# Fitting a minibinder to the global nitrogen regulator

The surface we are covering on our target, the global nitrogen regulator from Bacteroidota, combines helices rich in hydrophobic side chains with neighbouring strands and scattered charged residues. A 72-residue minibinder lies across it, making most of its contacts through its third and fourth helices.

Target sequence: MIQPIHKLFSQLEPALLSQIEKQGTIKEIPAGEILMRTGQYVKSTMLVLEGMVKIFRENEEGDEFLMYYLQPGEACAISLVCASKMEASKVMAKTMEPTTVLMIPIQLMDEWMAKYKSWYYFVLETYRNRFEELLELIDNIAFRNMDERLLFYLQRHAQVNQTSTIQLSHQQIADELNSSREVISRLLKKLEQRKIVALHRNFIELKQISAEK

Starting binder: SFRFSKSMSLEELREFFESGDYDEVIREAKRRGVDPNVIYSILEVMEIFLKIGDFEIFERLKKLFFEVLYNN

Here is the predicted structure of the unmutated complex.
Amino acid sequence: MIQPIHKLFSQLEPALLSQIEKQGTIKEIPAGEILMRTGQYVKSTMLVLEGMVKIFRENEEGDEFLMYYLQPGEACAISLVCASKMEASKVMAKTMEPTTVLMIPIQLMDEWMAKYKSWYYFVLETYRNRFEELLELIDNIAFRNMDERLLFYLQRHAQVNQTSTIQLSHQQIADELNSSREVISRLLKKLEQRKIVALHRNFIELKQISAEK
Amino acid sequence: SFRFSKSMSLEELREFFESGDYDEVIREAKRRGVDPNVIYSILEVMEIFLKIGDFEIFERLKKLFFEVLYNN
Repeated sequence: MIQPIHKLFSQLEPALLSQIEKQGTIKEIPAGEILMRTGQYVKSTMLVLEGMVKIFRENEEGDEFLMYYLQPGEACAISLVCASKMEASKVMAKTMEPTTVLMIPIQLMDEWMAKYKSWYYFVLETYRNRFEELLELIDNIAFRNMDERLLFYLQRHAQVNQTSTIQLSHQQIADELNSSREVISRLLKKLEQRKIVALHRNFIELKQISAEK
Repeated sequence: SFRFSKSMSLEELREFFESGDYDEVIREAKRRGVDPNVIYSILEVMEIFLKIGDFEIFERLKKLFFEVLYNN
């Protein structure tokens, strides 16, 4: 069931919602349909009203590389950026279930960015959310073995030195694990949020010495 | 053979992202055992913030990209 546009996009001002109803085209698309192909020029930005859209890249062999999903209330960040430049898509978009999208001509994007503050903030939030999703992806997929290596390193250090107090800087730990201080600090913060460690100015307190959580 | 580097100028970075030719970067990622999905996602988000002109976030992403690529 399609949610009313004003509920799904309640952050948008009424004047803009009126323009969306006048200028937008609603399309109902079956599952498994390609909405955008690599190399296709972007003519409309897409707002998802219902369903789910997979955003991915495809190599010459046809292998698919998932980037992210779009859910109701979301827009494709690339389509918002490409609208200002009339650029061809670098990504594929495919429906994963029956999907309803709102298509808005890209010619309106510059005007709406200048005229409607709520659109400006919606676009910024879309970019911010994409950035936050990327950070989570990196933490949970690209460095998943690093958090296990970090925890093991801290536990071994505590066991060898017979103390739960680890007097090492984040840079020192990063050097030992062939990582950066920034990654180690982020992972240590995640461990603190899980109450596995406590972070102090000059040392790290390990709350669990064994590898059991 | 690998064109994308830490020393690229802003104009070179714009040209790189404008081309959309990430094949060499993806080949290097595969050679190093890095998930191509992660690399494509970083490059997309880097491009977004380069285009909107948030160079602080862009530089953070660039550092993170090289860490992901070379420290795995």

Every structure here, like every gain, loss or unchanged result, is a computational estimate and not a measurement. We build each mutant from the best design so far, called the reference, and compare the two.

## 1. N to S at position 37

Problem: In the binder's third helix, N37 rests against target F65 and L66 and hydrogen-bonds to the L66 backbone. What is the verdict on changing it to S?

Solution: Favorable: predicted binding is far stronger, and this mutant becomes the reference. S37 keeps the hydrogen bond and the F65 contact but no longer packs against L66. Binder D23 also stops sitting near the like-charged target E60. A smaller side chain may let the helix settle more comfortably against the strand.

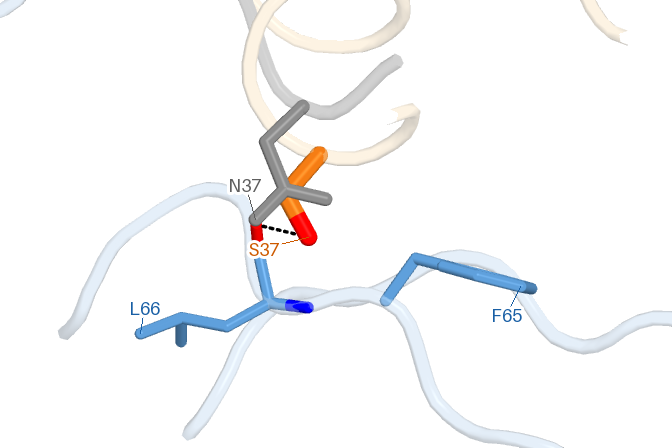
N to S at position 37 beside target F65 and L66, with the old side chain gray, the new one orange and target residues blue. Throughout, dashed lines are the polar contacts of just the one model drawn; the discussion ignores those that don't recur across predictions.

## 2. F to D at position 49

Problem: Further along that helix, binder F49 meets the rings of target Y127 and F131. With D here, is binding stronger or weaker?

Solution: Weaker, the prediction says, so F49 stays. D49 touches Y127 and hydrogen-bonds to it, but loses F131. Placing a charge on an aromatic patch probably costs more than the hydrogen bond repays.

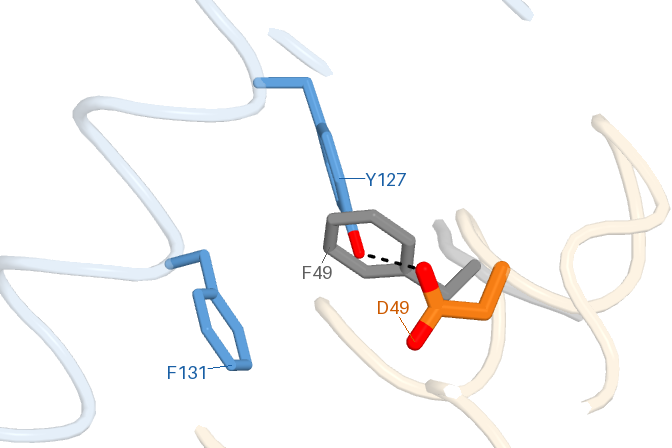
F to D at position 49, with target Y127 and F131.

## 3. E to D at position 18

Problem: E18, in the binder's first helix, only grazes target K90. Is binding impaired by shortening it to D?

Solution: No, predicted binding is preserved. D18 keeps the charge and the same marginal contact, which likely explains the tie. The reference retains E18.

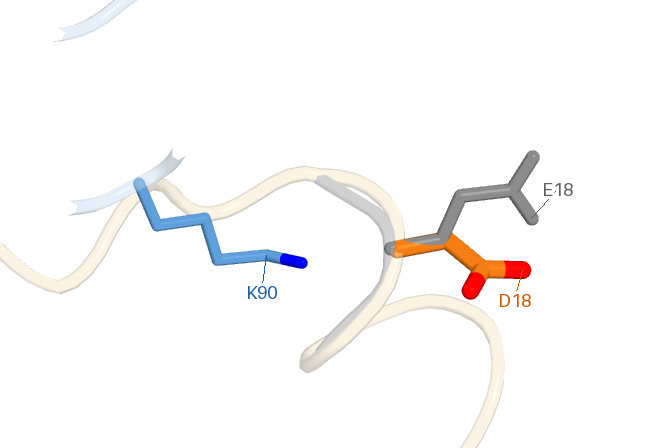
E to D at position 18, with target K90.

## 4. I to K at position 42

Problem: Binder I42, in the third helix, nestles against target L134 and I138. What impact does a mutation to K have?

Solution: Computed binding strength falls sharply, and we keep I42. The mutant cannot be placed reliably on the target, so its contacts are unknown. Presumably these hydrophobic neighbours offer a charged amine nothing to replace the water it must shed.

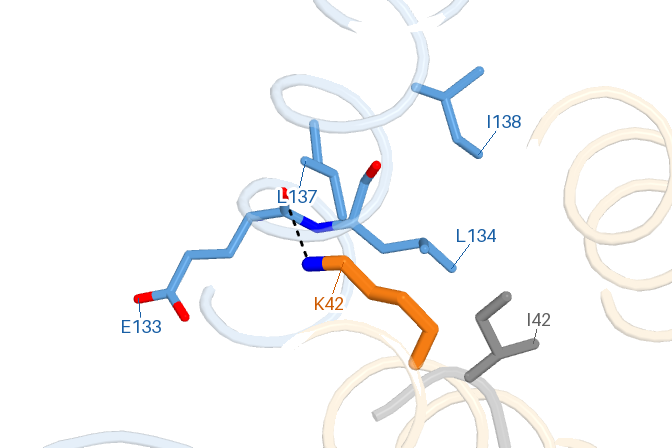
I to K at position 42, with target E133, L134, L137 and I138.

## 5. V to L at position 45

Problem: One turn on, binder V45 sits among target R130, F131 and L134. Does a mutant with L here hold on more tightly?

Solution: Seemingly not; its predicted grip loosens greatly, so V45 remains. No trustworthy bound arrangement emerges. Since both residues are hydrophobic, size and shape are the likely trouble: the longer leucine may not fit where valine does.

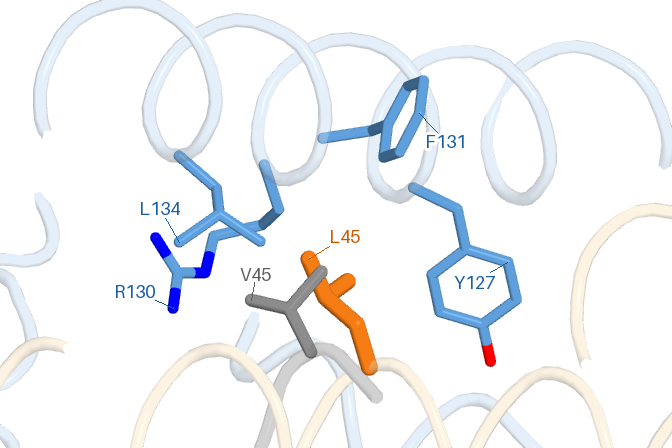
V to L at position 45, with target Y127, R130, F131 and L134.

## 6. S to N at position 41

Problem: S41, in the binder's third helix, hydrogen-bonds to the backbone of target M67. Would a mutation to N be worth keeping?

Solution: Yes, modelled binding improves, and N41 joins S37 in the reference. It preserves the backbone bond, packs against target M67 and L137, and hydrogen-bonds to target R130. The longer amide, both a donor and an acceptor, appears to bridge the target's strand and helix.

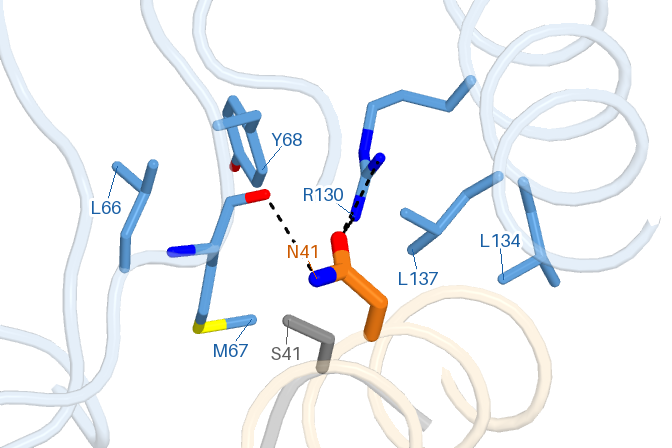
S to N at position 41, with target L66, M67, Y68, R130, L134 and L137.

## 7. I to K at position 57

Problem: I57, in the binder's fourth helix, leans on target F131. What is the verdict on K here?

Solution: Favorable: stronger binding is predicted, and K57 enters the reference. It still contacts F131, and binder R60 now does too. Lysine may lay its hydrocarbon stem on the ring while leaving its charge in water, an option it probably lacks at position 42.

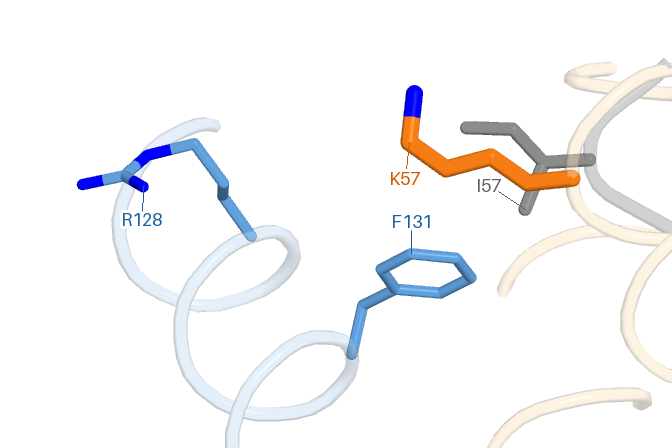
I to K at position 57, with target R128 and F131.

## 8. E to K at position 47

Problem: Binder E47, in the third helix, touches target I78 and forms a salt bridge with target K90, but lies near the target's negative E87. Does reversing its charge with K make binding stronger or weaker?

Solution: Weaker by computation, so E47 stays. K47 forms a salt bridge with E87 but gives up K90 and I78. Binder F17 and Y22 also lose their contacts with K90, although new backbone hydrogen bonds appear at binder S19 and G20. The original network around K90 seems worth more than its replacements.

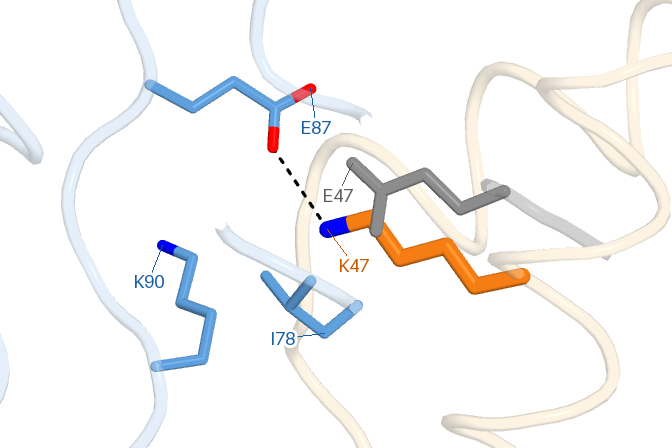
E to K at position 47, with target I78, E87 and K90.

## 9. S to G at position 5

Problem: S5 lies in a binder loop with no lasting target contact. Is binding impaired by a mutation to G?

Solution: No, it is expected to hold steady. G5 makes no lasting contact either, so the interface probably feels little of the added flexibility. The reference is unchanged.

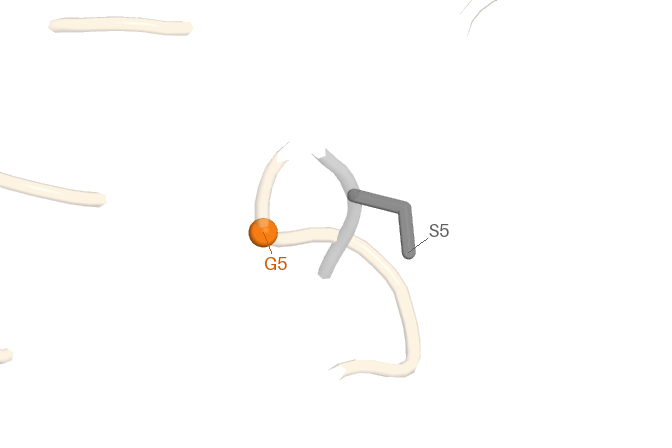
S to G at position 5, with the old binder overlaid on the new pose and no target residue near enough to draw.

## 10. N to Q at position 72

Problem: N72, in the loop that ends the binder, has no consistent partner on the target. What is the impact of lengthening it to Q?

Solution: Predicted binding strength is essentially unaffected, and N72 stays. Q72 just brushes target F143, apparently too lightly to matter.

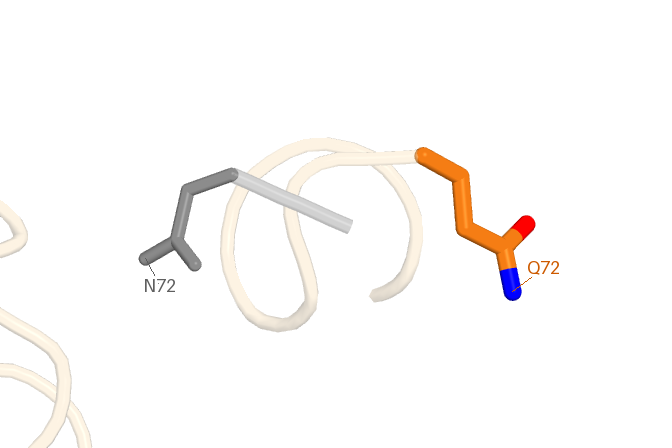
N to Q at position 72, with the old binder superimposed on the new pose and no target residue within drawing range.

## 11. E to W at position 47

Problem: We return to binder E47, which contacts target I78 and pairs with target K90, close to target E87. Does a mutant with W here grip more tightly?

Solution: Seemingly not; its modelled grip loosens, and the reference keeps E47. W47 hardly reaches I78 and makes no salt bridge, while binder F17 and Y22 again let go of K90. Both K and W remove the like-charge pairing with E87 yet fare worse, which suggests that holding K90 and I78 matters more.

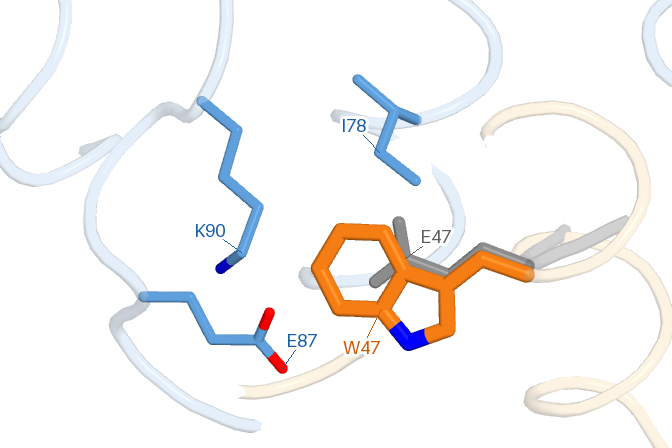
E to W at position 47, with target I78, E87 and K90.

## 12. V to I at position 25

Problem: V25, in the binder's second helix, makes no regular contact with the target. Would I be worth adopting here?

Solution: Not especially; computed binding barely changes, so V25 remains. I25 also stays off the interface, where its extra carbon presumably adds nothing to the fit.

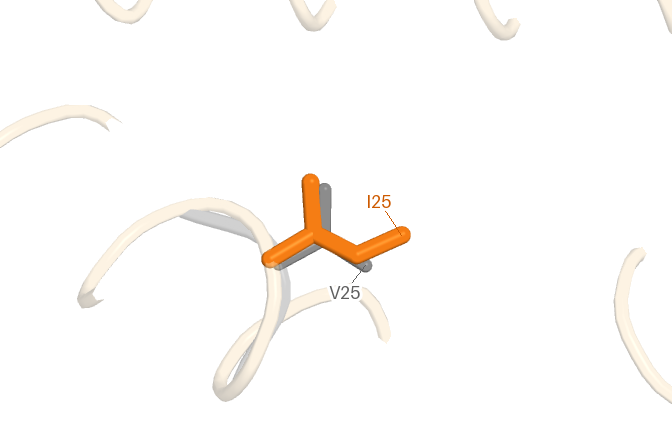
V to I at position 25, with the old binder laid over the new pose and no target residue close enough to show.

## 13. K to Q at position 62

Problem: K62 belongs to the binder's fourth helix but has no stable target contact. What is the verdict on neutralizing it to Q?

Solution: Indifferent: no real change is predicted, and we keep K62. Q62 finds no target partner either, suggesting that this charge contributes little.

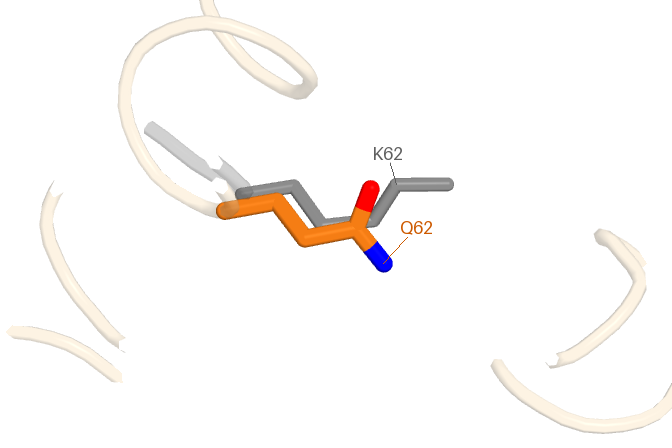
K to Q at position 62, with no target residue near enough to draw.

## 14. K to D at position 6

Problem: K6, in the binder's opening loop, does not steadily engage the target. With D here, is binding stronger or weaker?

Solution: Neither; the predictions are about equal, and K6 stays. D6 is similarly unengaged, probably too far from the target for the reversed charge to count.

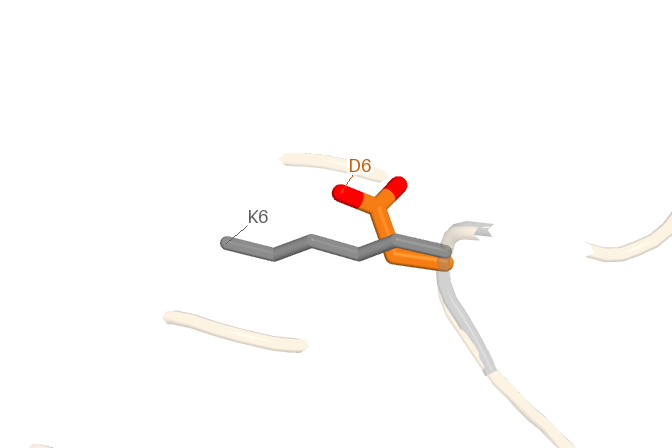
K to D at position 6, with the old binder overlaid on the new pose and no target residue in range.

## 15. P to L at position 36

Problem: Early in the binder's third helix, P36 lies against target F65. Is binding impaired by a mutation to L?

Solution: No, modelled binding is preserved. L36 also rests on F65, so either nonpolar side chain seems to serve. The reference keeps P36.

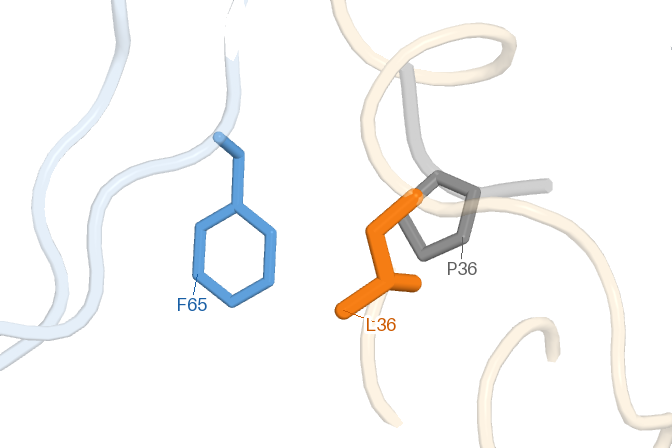
P to L at position 36, with target F65.

## What this target wants from a binder

The best design carries N to S at position 37, S to N at position 41 and I to K at position 57. It is predicted to bind far better than the starting binder.

Final binder: SFRFSKSMSLEELREFFESGDYDEVIREAKRRGVDPSVIYNILEVMEIFLKIGDFEKFERLKKLFFEVLYNN

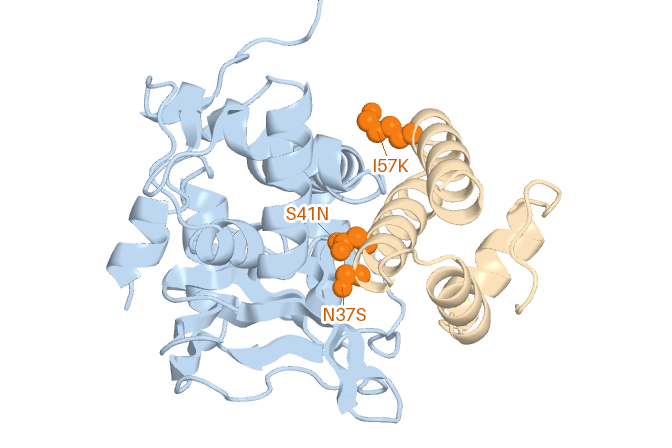
The whole final complex, with the target pale blue, the binder pale orange and the mutated side chains as orange spheres.

The predictions favor a hydrophobic core on the binder's third helix: I42 against target L134 and I138, a compact V45 against target F131 and L134, and an aromatic F49 against target Y127 and F131. Binder I48, I52, L61 and L64 extend this surface, while Y40 covers the target's strands and E44 pairs with target R130, though no mutant tests these positions.

Beside the core, they favor modestly sized polar residues that reach the target's backbone: S37 for L66, and N41 for M67 as well as the R130 side chain. Position 47 does best with its glutamate paired to target K90, and position 57 prefers lysine to isoleucine beside target F131.

The mutations tried at binder positions 5, 6, 18, 25, 36, 62 and 72 make little predicted difference. The predictions argue against aspartate at 49, lysine or tryptophan at 47, and above all a positive charge at 42 or extra bulk at 45.